Client: The target is a bS18 ribosomal protein alanine N-acetyltransferase from Candidatus Epulonipiscium. Its site mixes aromatic and aliphatic side chains with acids and bases. How does a nanobody cover the greasy parts without stranding a charge?

Target: MIIRKALEIDVDEIAEIEKNTFTLPWNKKEILQDLNNPIATYFVAVEDNKVVGYIGYWLVVGEASITSLAVREEYRQKGVAKTLLEKVLLTLKNNSAEFILLEVRVSNTIAQKLYTNFGFVEIAIRKNYYELPKEDAIVMKFKFLKEHTKYA

Starting nanobody: QVKLEESGGGLVQAGGSLRLSCAASERISDDYYPAWFRQAPGAEREFVAVIKGREGRTYYADSVKGRFTISRDNAKVTVYLQMNNLKREDTAVYFCAVFDLGRVNADRKPHMYWGQGTQVTVSS

Consultant: We can take it mutant by mutant, comparing each with the parent, the best design so far. All structures and binding changes here are computed predictions, not observations. Numbering is sequential along each chain, with no antibody scheme, and mutations are always in the binder.

Client: Up, down or flat: what does D107->I in CDR3 do to binding?

Consultant: Flat, by prediction. It trades an acid for a hydrophobe, but neither version settles into a reliable pose, so there are no contacts to interpret. The parent stays.

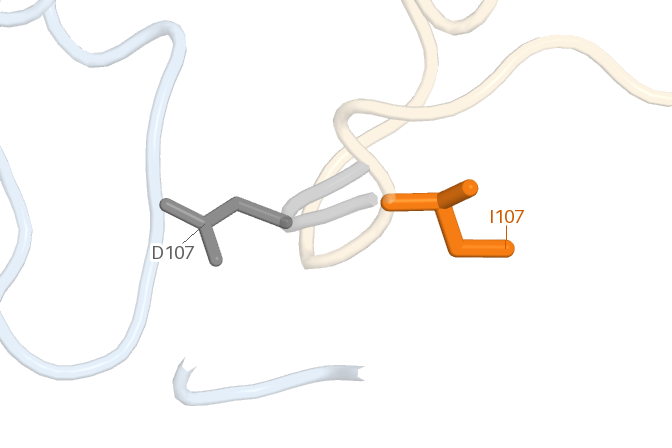
D107->I, with the old binder overlaid on the new pose and no target residue near enough to draw; close-ups show old side chains gray, new ones orange and target residues blue. Dashes in these pictures mark polar contacts in a single prediction; the text follows the consensus of the predictions, so the two can differ.

Client: Would skipping L101->R, also in CDR3, mean missing a better binder?

Consultant: No, predicted binding is about the same. The placement remains uncertain with leucine or arginine, so this says little about the position. We keep leucine.

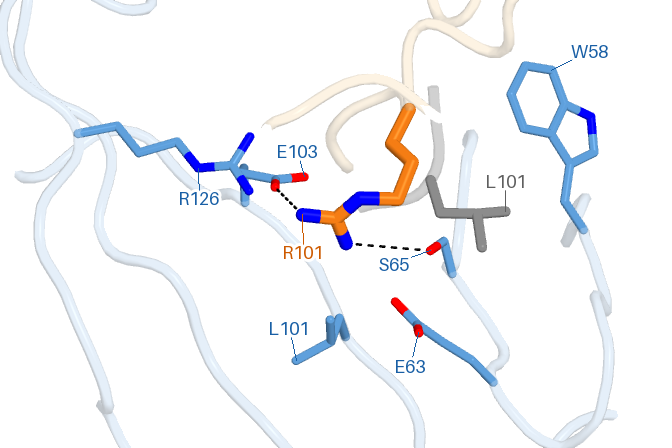
L101->R, with target W58, E63, S65, E103 and R126.

Client: Is binding diminished by the CDR3 pair R103->G/A106->S?

Consultant: No, it is predicted to improve, and this becomes the parent. A credible pose now emerges, with binder G103 brushing target E103, R126 and Y129, and binder S106 grazing target F22. Shedding a long cation near target R126 may let the loop settle, though the two mutations cannot be separated.

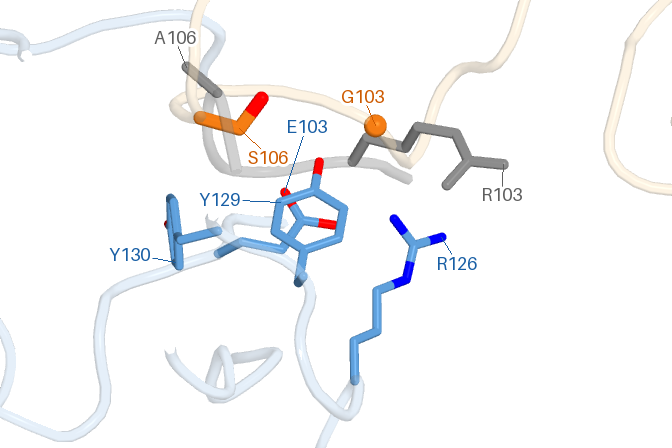
R103->G/A106->S, the old binder overlaid on the new pose, with target E103, R126, Y129 and Y130.

Client: Which way does V104->G in CDR3 move binding?

Consultant: Down, in the model. The valine rests on target T67 and hydrogen-bonds through its backbone to target Y129. Glycine only skims that area, although binder D107 gains a hydrogen bond to target T23. In this parent, the valine seems to help hold the loop, and it stays.

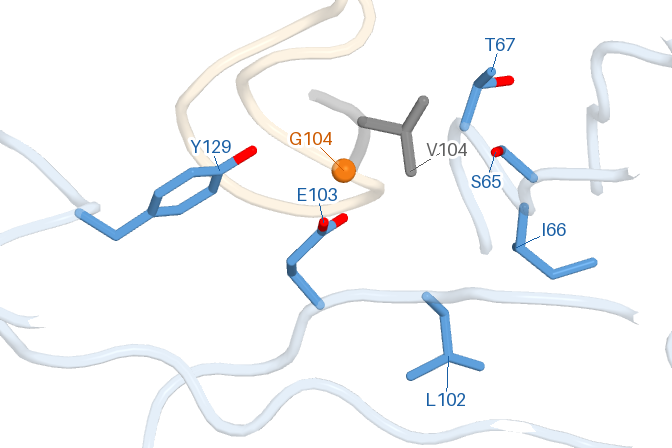
V104->G, with target I66, T67, E103 and Y129.

Client: If I pass over L101->F, do I lose a better binder?

Consultant: No, predicted binding declines. The leucine lies against target E63 and S65, with a backbone hydrogen bond to the latter. Phenylalanine lies against target W58 and S65 but gives up that bond and the E63 contact, while binder D107 again bonds to target T23. The ring may fit this strand surface less well, so the parent stands.

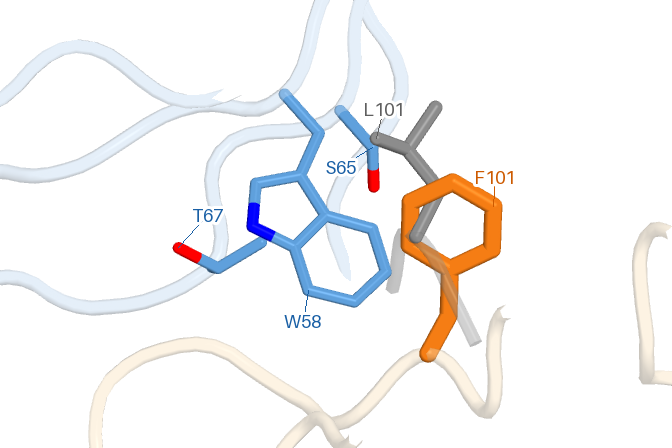
L101->F, the old binder overlaid on the new pose, with target W58, S65 and T67.

Client: Does D100->R/H111->E, both in CDR3, weaken binding?

Consultant: No, the prediction is stronger binding, and both carry forward. The mutated residues hardly explain it. Binder D100 only grazes target W58 and R126, and R100 puts a like charge near that arginine. Binder 111 just brushes target W58 either way. The gains lie elsewhere: binder G102 hydrogen-bonds through its backbone to target S65, and binder V104 and D107 meet target L102 and F22, respectively. The pair may reseat the loop.

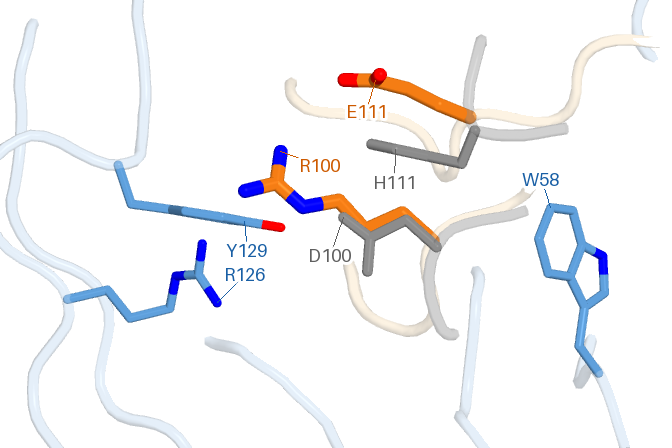
D100->R/H111->E, with target W58, R126 and Y129.

Client: Up, down or flat for V50->T/G103->R, in CDR2 and CDR3?

Consultant: Predicted down, so the parent stays. Binder V50 sits against target V60, which the more polar threonine scarcely reaches. Arginine replaces glycine's light contacts with a backbone hydrogen bond to target Y129, but brings its charge near target R126. Binder D107 also loses target F22 and T23, and binder K109 loses its salt bridge to target E18. Either mutation could be responsible.

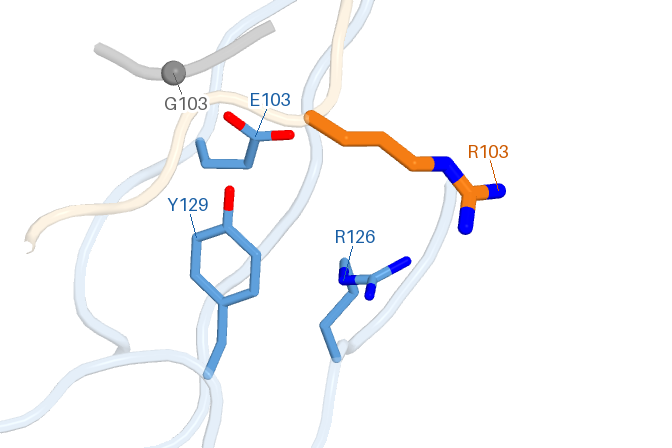
G103->R, the old binder overlaid on the new pose, with target E103, R126 and Y129.

Client: Would leaving out Y33->R/K52->Y, in CDR1 and CDR2, cost me a better binder?

Consultant: No, computed binding falls, and we keep neither. In the parent, binder Y33 hydrogen-bonds to target E63, binder K52 salt-bridges it, and both lie against it. The mutant moves the salt bridge to position 33, leaves the new tyrosine with only a nonpolar contact, and brings binder F47 onto target V60. The acid apparently prefers the original arrangement.

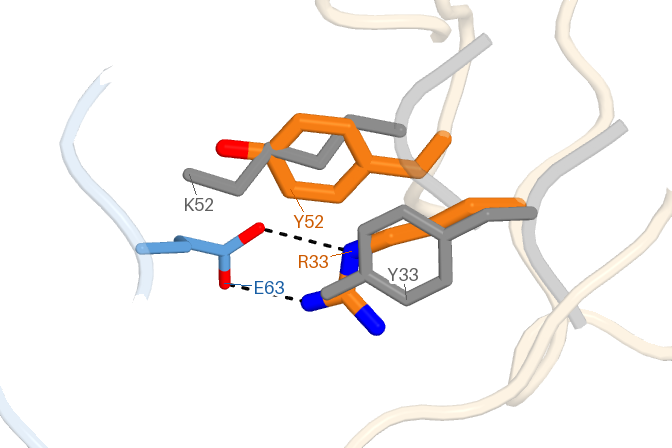
Y33->R/K52->Y, with target E63.

Client: Is binding reduced with V50->F/G103->H?

Consultant: Yes, the model has it far weaker, so the parent holds. Binder F50 touches target V61 as well as V60, and binder H103, like glycine, only skims target I66, T67, E103 and Y129. However, binder V104 leaves target I66 and framework W114 leaves target P38. Added bulk at either position may push the surfaces out of register.

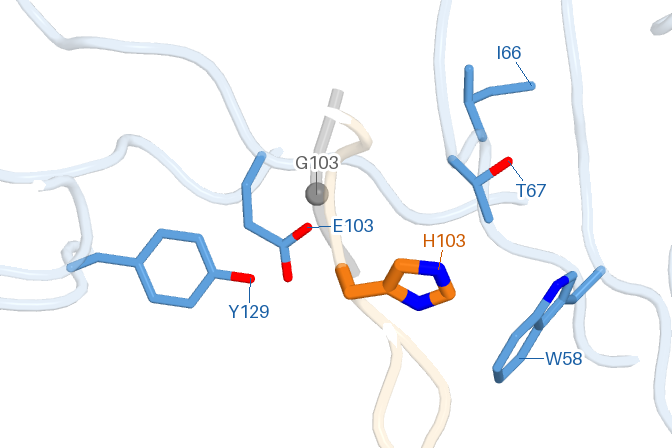
G103->H, with target W58, I66, T67, E103 and Y129.

Client: Does binding rise, fall or hold with N105->P/K109->R in CDR3?

Consultant: It is expected to hold, and the parent is unchanged. Binder N105 contacts target L69 and hydrogen-bonds to target Y115, whereas proline here merely grazes target Y129. Binder 109 stays on target W26 but switches its salt bridge from target E18 to E30. Binder V104 trades target I66 and L102 for Y129. Gains and losses seem to cancel.

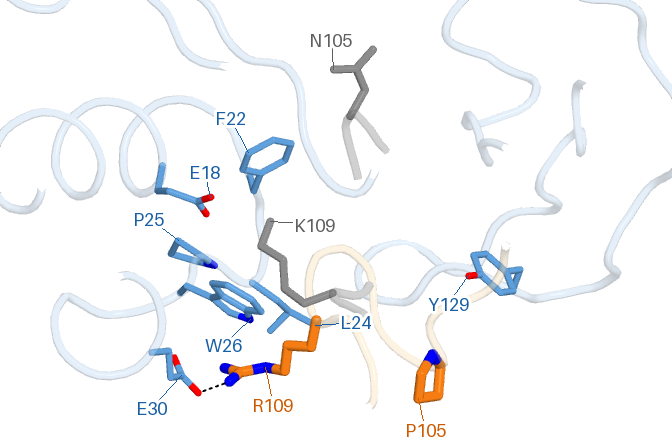
N105->P/K109->R, with target E18, W26, E30 and Y129.

Client: What about V104->G on the present parent? Would dropping it mean missing a better binder?

Consultant: Yes, this time predicted binding improves, and it becomes the parent. The valine lies against target I66 and L102, pairing backbone to backbone with target E103. Glycine pairs with the backbone of target I66 instead, and binder K109 shifts its salt bridge from target E18 to E30. With D100->R/H111->E in place the loop sits differently, which may be why flexibility now outweighs the valine's packing.

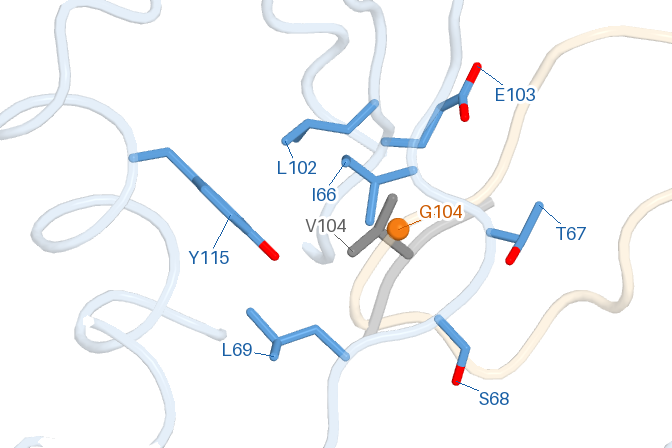
V104->G, with target I66, T67, L69, L102 and E103.

Client: Does binding suffer with R100->D/G103->R?

Consultant: Yes, the predicted loss is large, and we keep the parent. Aspartate removes the like charge near target R126 and only brushes target W58, but binder R103 puts a cation back beside R126. It retains glycine's backbone bond to target E103 and adds one to target S65. Meanwhile, binder G104 swaps target I66 for E103, and binder R108 leaves target Y130. Every mutant that enlarges position 103 fares worse, suggesting limited room, though each carries a second mutation.

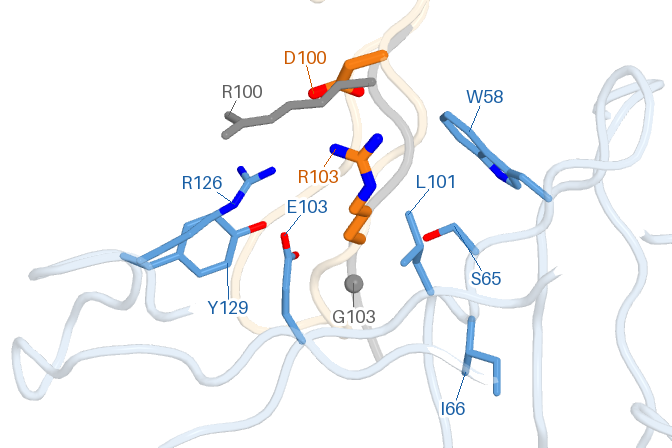
R100->D/G103->R, with target W58, S65, E103, R126 and Y129.

Client: Up, down or flat for N105->P/P110->V in CDR3?

Consultant: Up, by prediction, making this the parent. Binder N105 has only glancing contacts here, while proline nestles among target I66, S68, L69 and L102, a largely nonpolar patch suited to its ring. Valine at 110 keeps the old proline's contacts with target W26, W58 and T67. Binder R100 gains a salt bridge to target E103 and a hydrogen bond to target Y129, and binder G104 moves its backbone pairing from target I66 to E103. Proline brings no net gain in the earlier mutant, so it may need G104 or V110 alongside it.

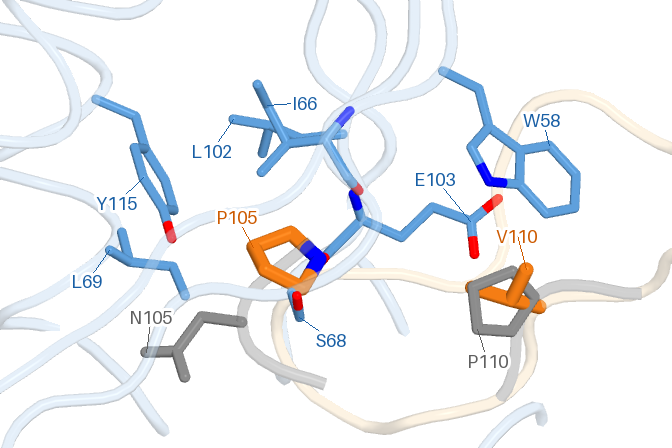
N105->P/P110->V, with target W58, I66, S68, L69 and L102.

Client: If I skip Y33->H/L101->F, am I missing a better binder?

Consultant: No, modelled binding drops sharply, so the parent stays. Binder Y33 leans on target V60 and hydrogen-bonds to target E63, while the shorter histidine holds no lasting contact. Phenylalanine keeps leucine's contacts with target W58, V60 and E63 and adds S65, yet binder K52 loses its packing against E63 and binder R100 its salt bridge. Phenylalanine also fares worse alone, so both mutations may contribute.

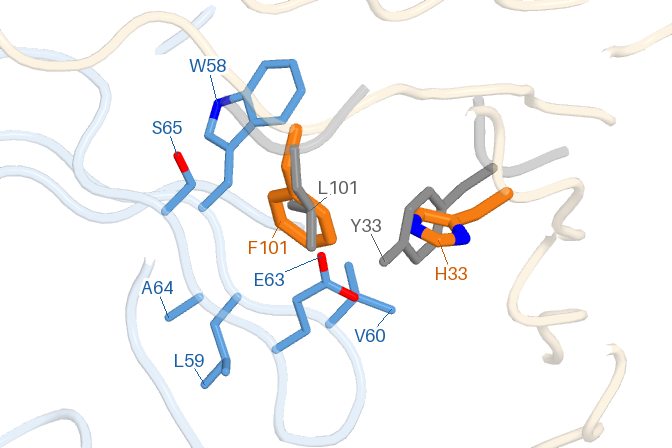
Y33->H/L101->F, with target W58, V60, E63 and S65.

Client: Is binding diminished by R108->Y/K109->A in CDR3?

Consultant: Yes, greatly, in the prediction, and neither is kept. Binder R108 lies along target W26, salt-bridges target E18 and hydrogen-bonds to target Y42 and S68. Tyrosine only grazes target Y129 and Y130. Binder K109 rests on those two rings and bonds to the Y129 backbone, while alanine makes no persistent contact. Binder R100 loses its polar links too. Long, charged side chains seem suited to spanning aromatic surfaces and reaching polar partners.

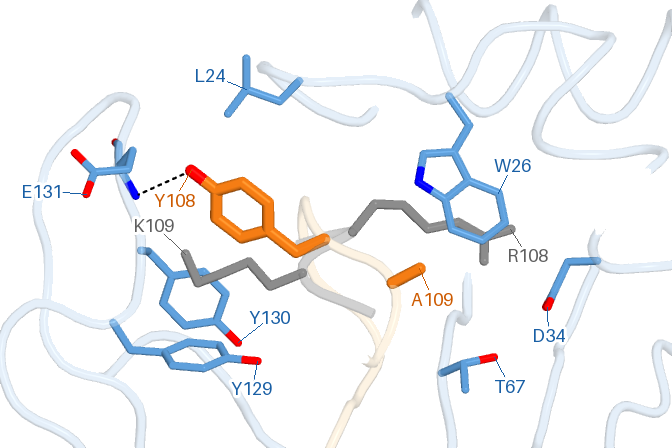
R108->Y/K109->A, with target W26, T67, Y129 and Y130.

Client: Which way does L101->N/V110->L send binding?

Consultant: Far down, as computed, leaving the parent in place. Asparagine keeps target W58 and hydrogen-bonds to target S65, but abandons leucine's contacts with target V60 and E63. Leucine at 110 touches the same target W26, W58 and T67 as valine. Binder R100 again loses target E103 and Y129. Poorer nonpolar cover at 101 or extra bulk at 110 could displace the loop.

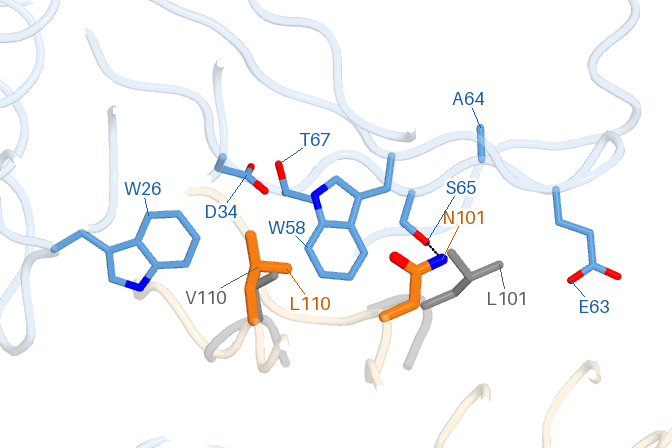
L101->N/V110->L, with target W26, W58, E63, S65 and T67.

Client: Which design comes out best overall?

Consultant: The one carrying D100->R/R103->G/V104->G/N105->P/A106->S/P110->V/H111->E, all in CDR3. Its predicted binding is far better than the start's, and its modelled interface is confident.

Best design: QVKLEESGGGLVQAGGSLRLSCAASERISDDYYPAWFRQAPGAEREFVAVIKGREGRTYYADSVKGRFTISRDNAKVTVYLQMNNLKREDTAVYFCAVFRLGGGPSDRKVEMYWGQGTQVTVSS

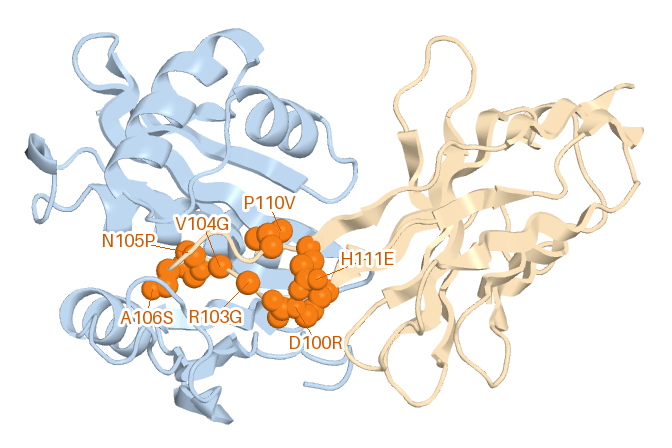
The whole final complex, target pale blue and binder pale orange, with side chains that differ from the start as orange spheres.

Client: So what does this target want from a binder?

Consultant: The predictions favor a slim CDR3 stretch, with glycines at binder 102 to 104 offering backbone hydrogen bonds to target S65 and E103. Next come a proline at binder 105 for the patch around target I66, L69 and L102, and a serine at 106 that also pairs with the E103 backbone.

They favor moderate hydrophobes at binder L101 and V110 around target W58, and at binder V50 by target V61. Binder F99 and M112 add cover over target I39 and W58, while framework F37, R45 and W114 meet target P38.

Charges do best with specific partners: binder K52, helped by Y33, at target E63; binder R100 at target E103, despite nearby R126; binder D107 at target R105; and binder R108 at target E18. Binder K109 lies across target Y129 and Y130.

The predictions argue against large side chains at binder 103, phenylalanine at 101, and disturbing the 33 and 52 or 108 and 109 pairs, although most of that evidence comes from double mutants. They also favor rechecking a mutation once the parent changes, since glycine at binder 104 hurts in one background and helps in another.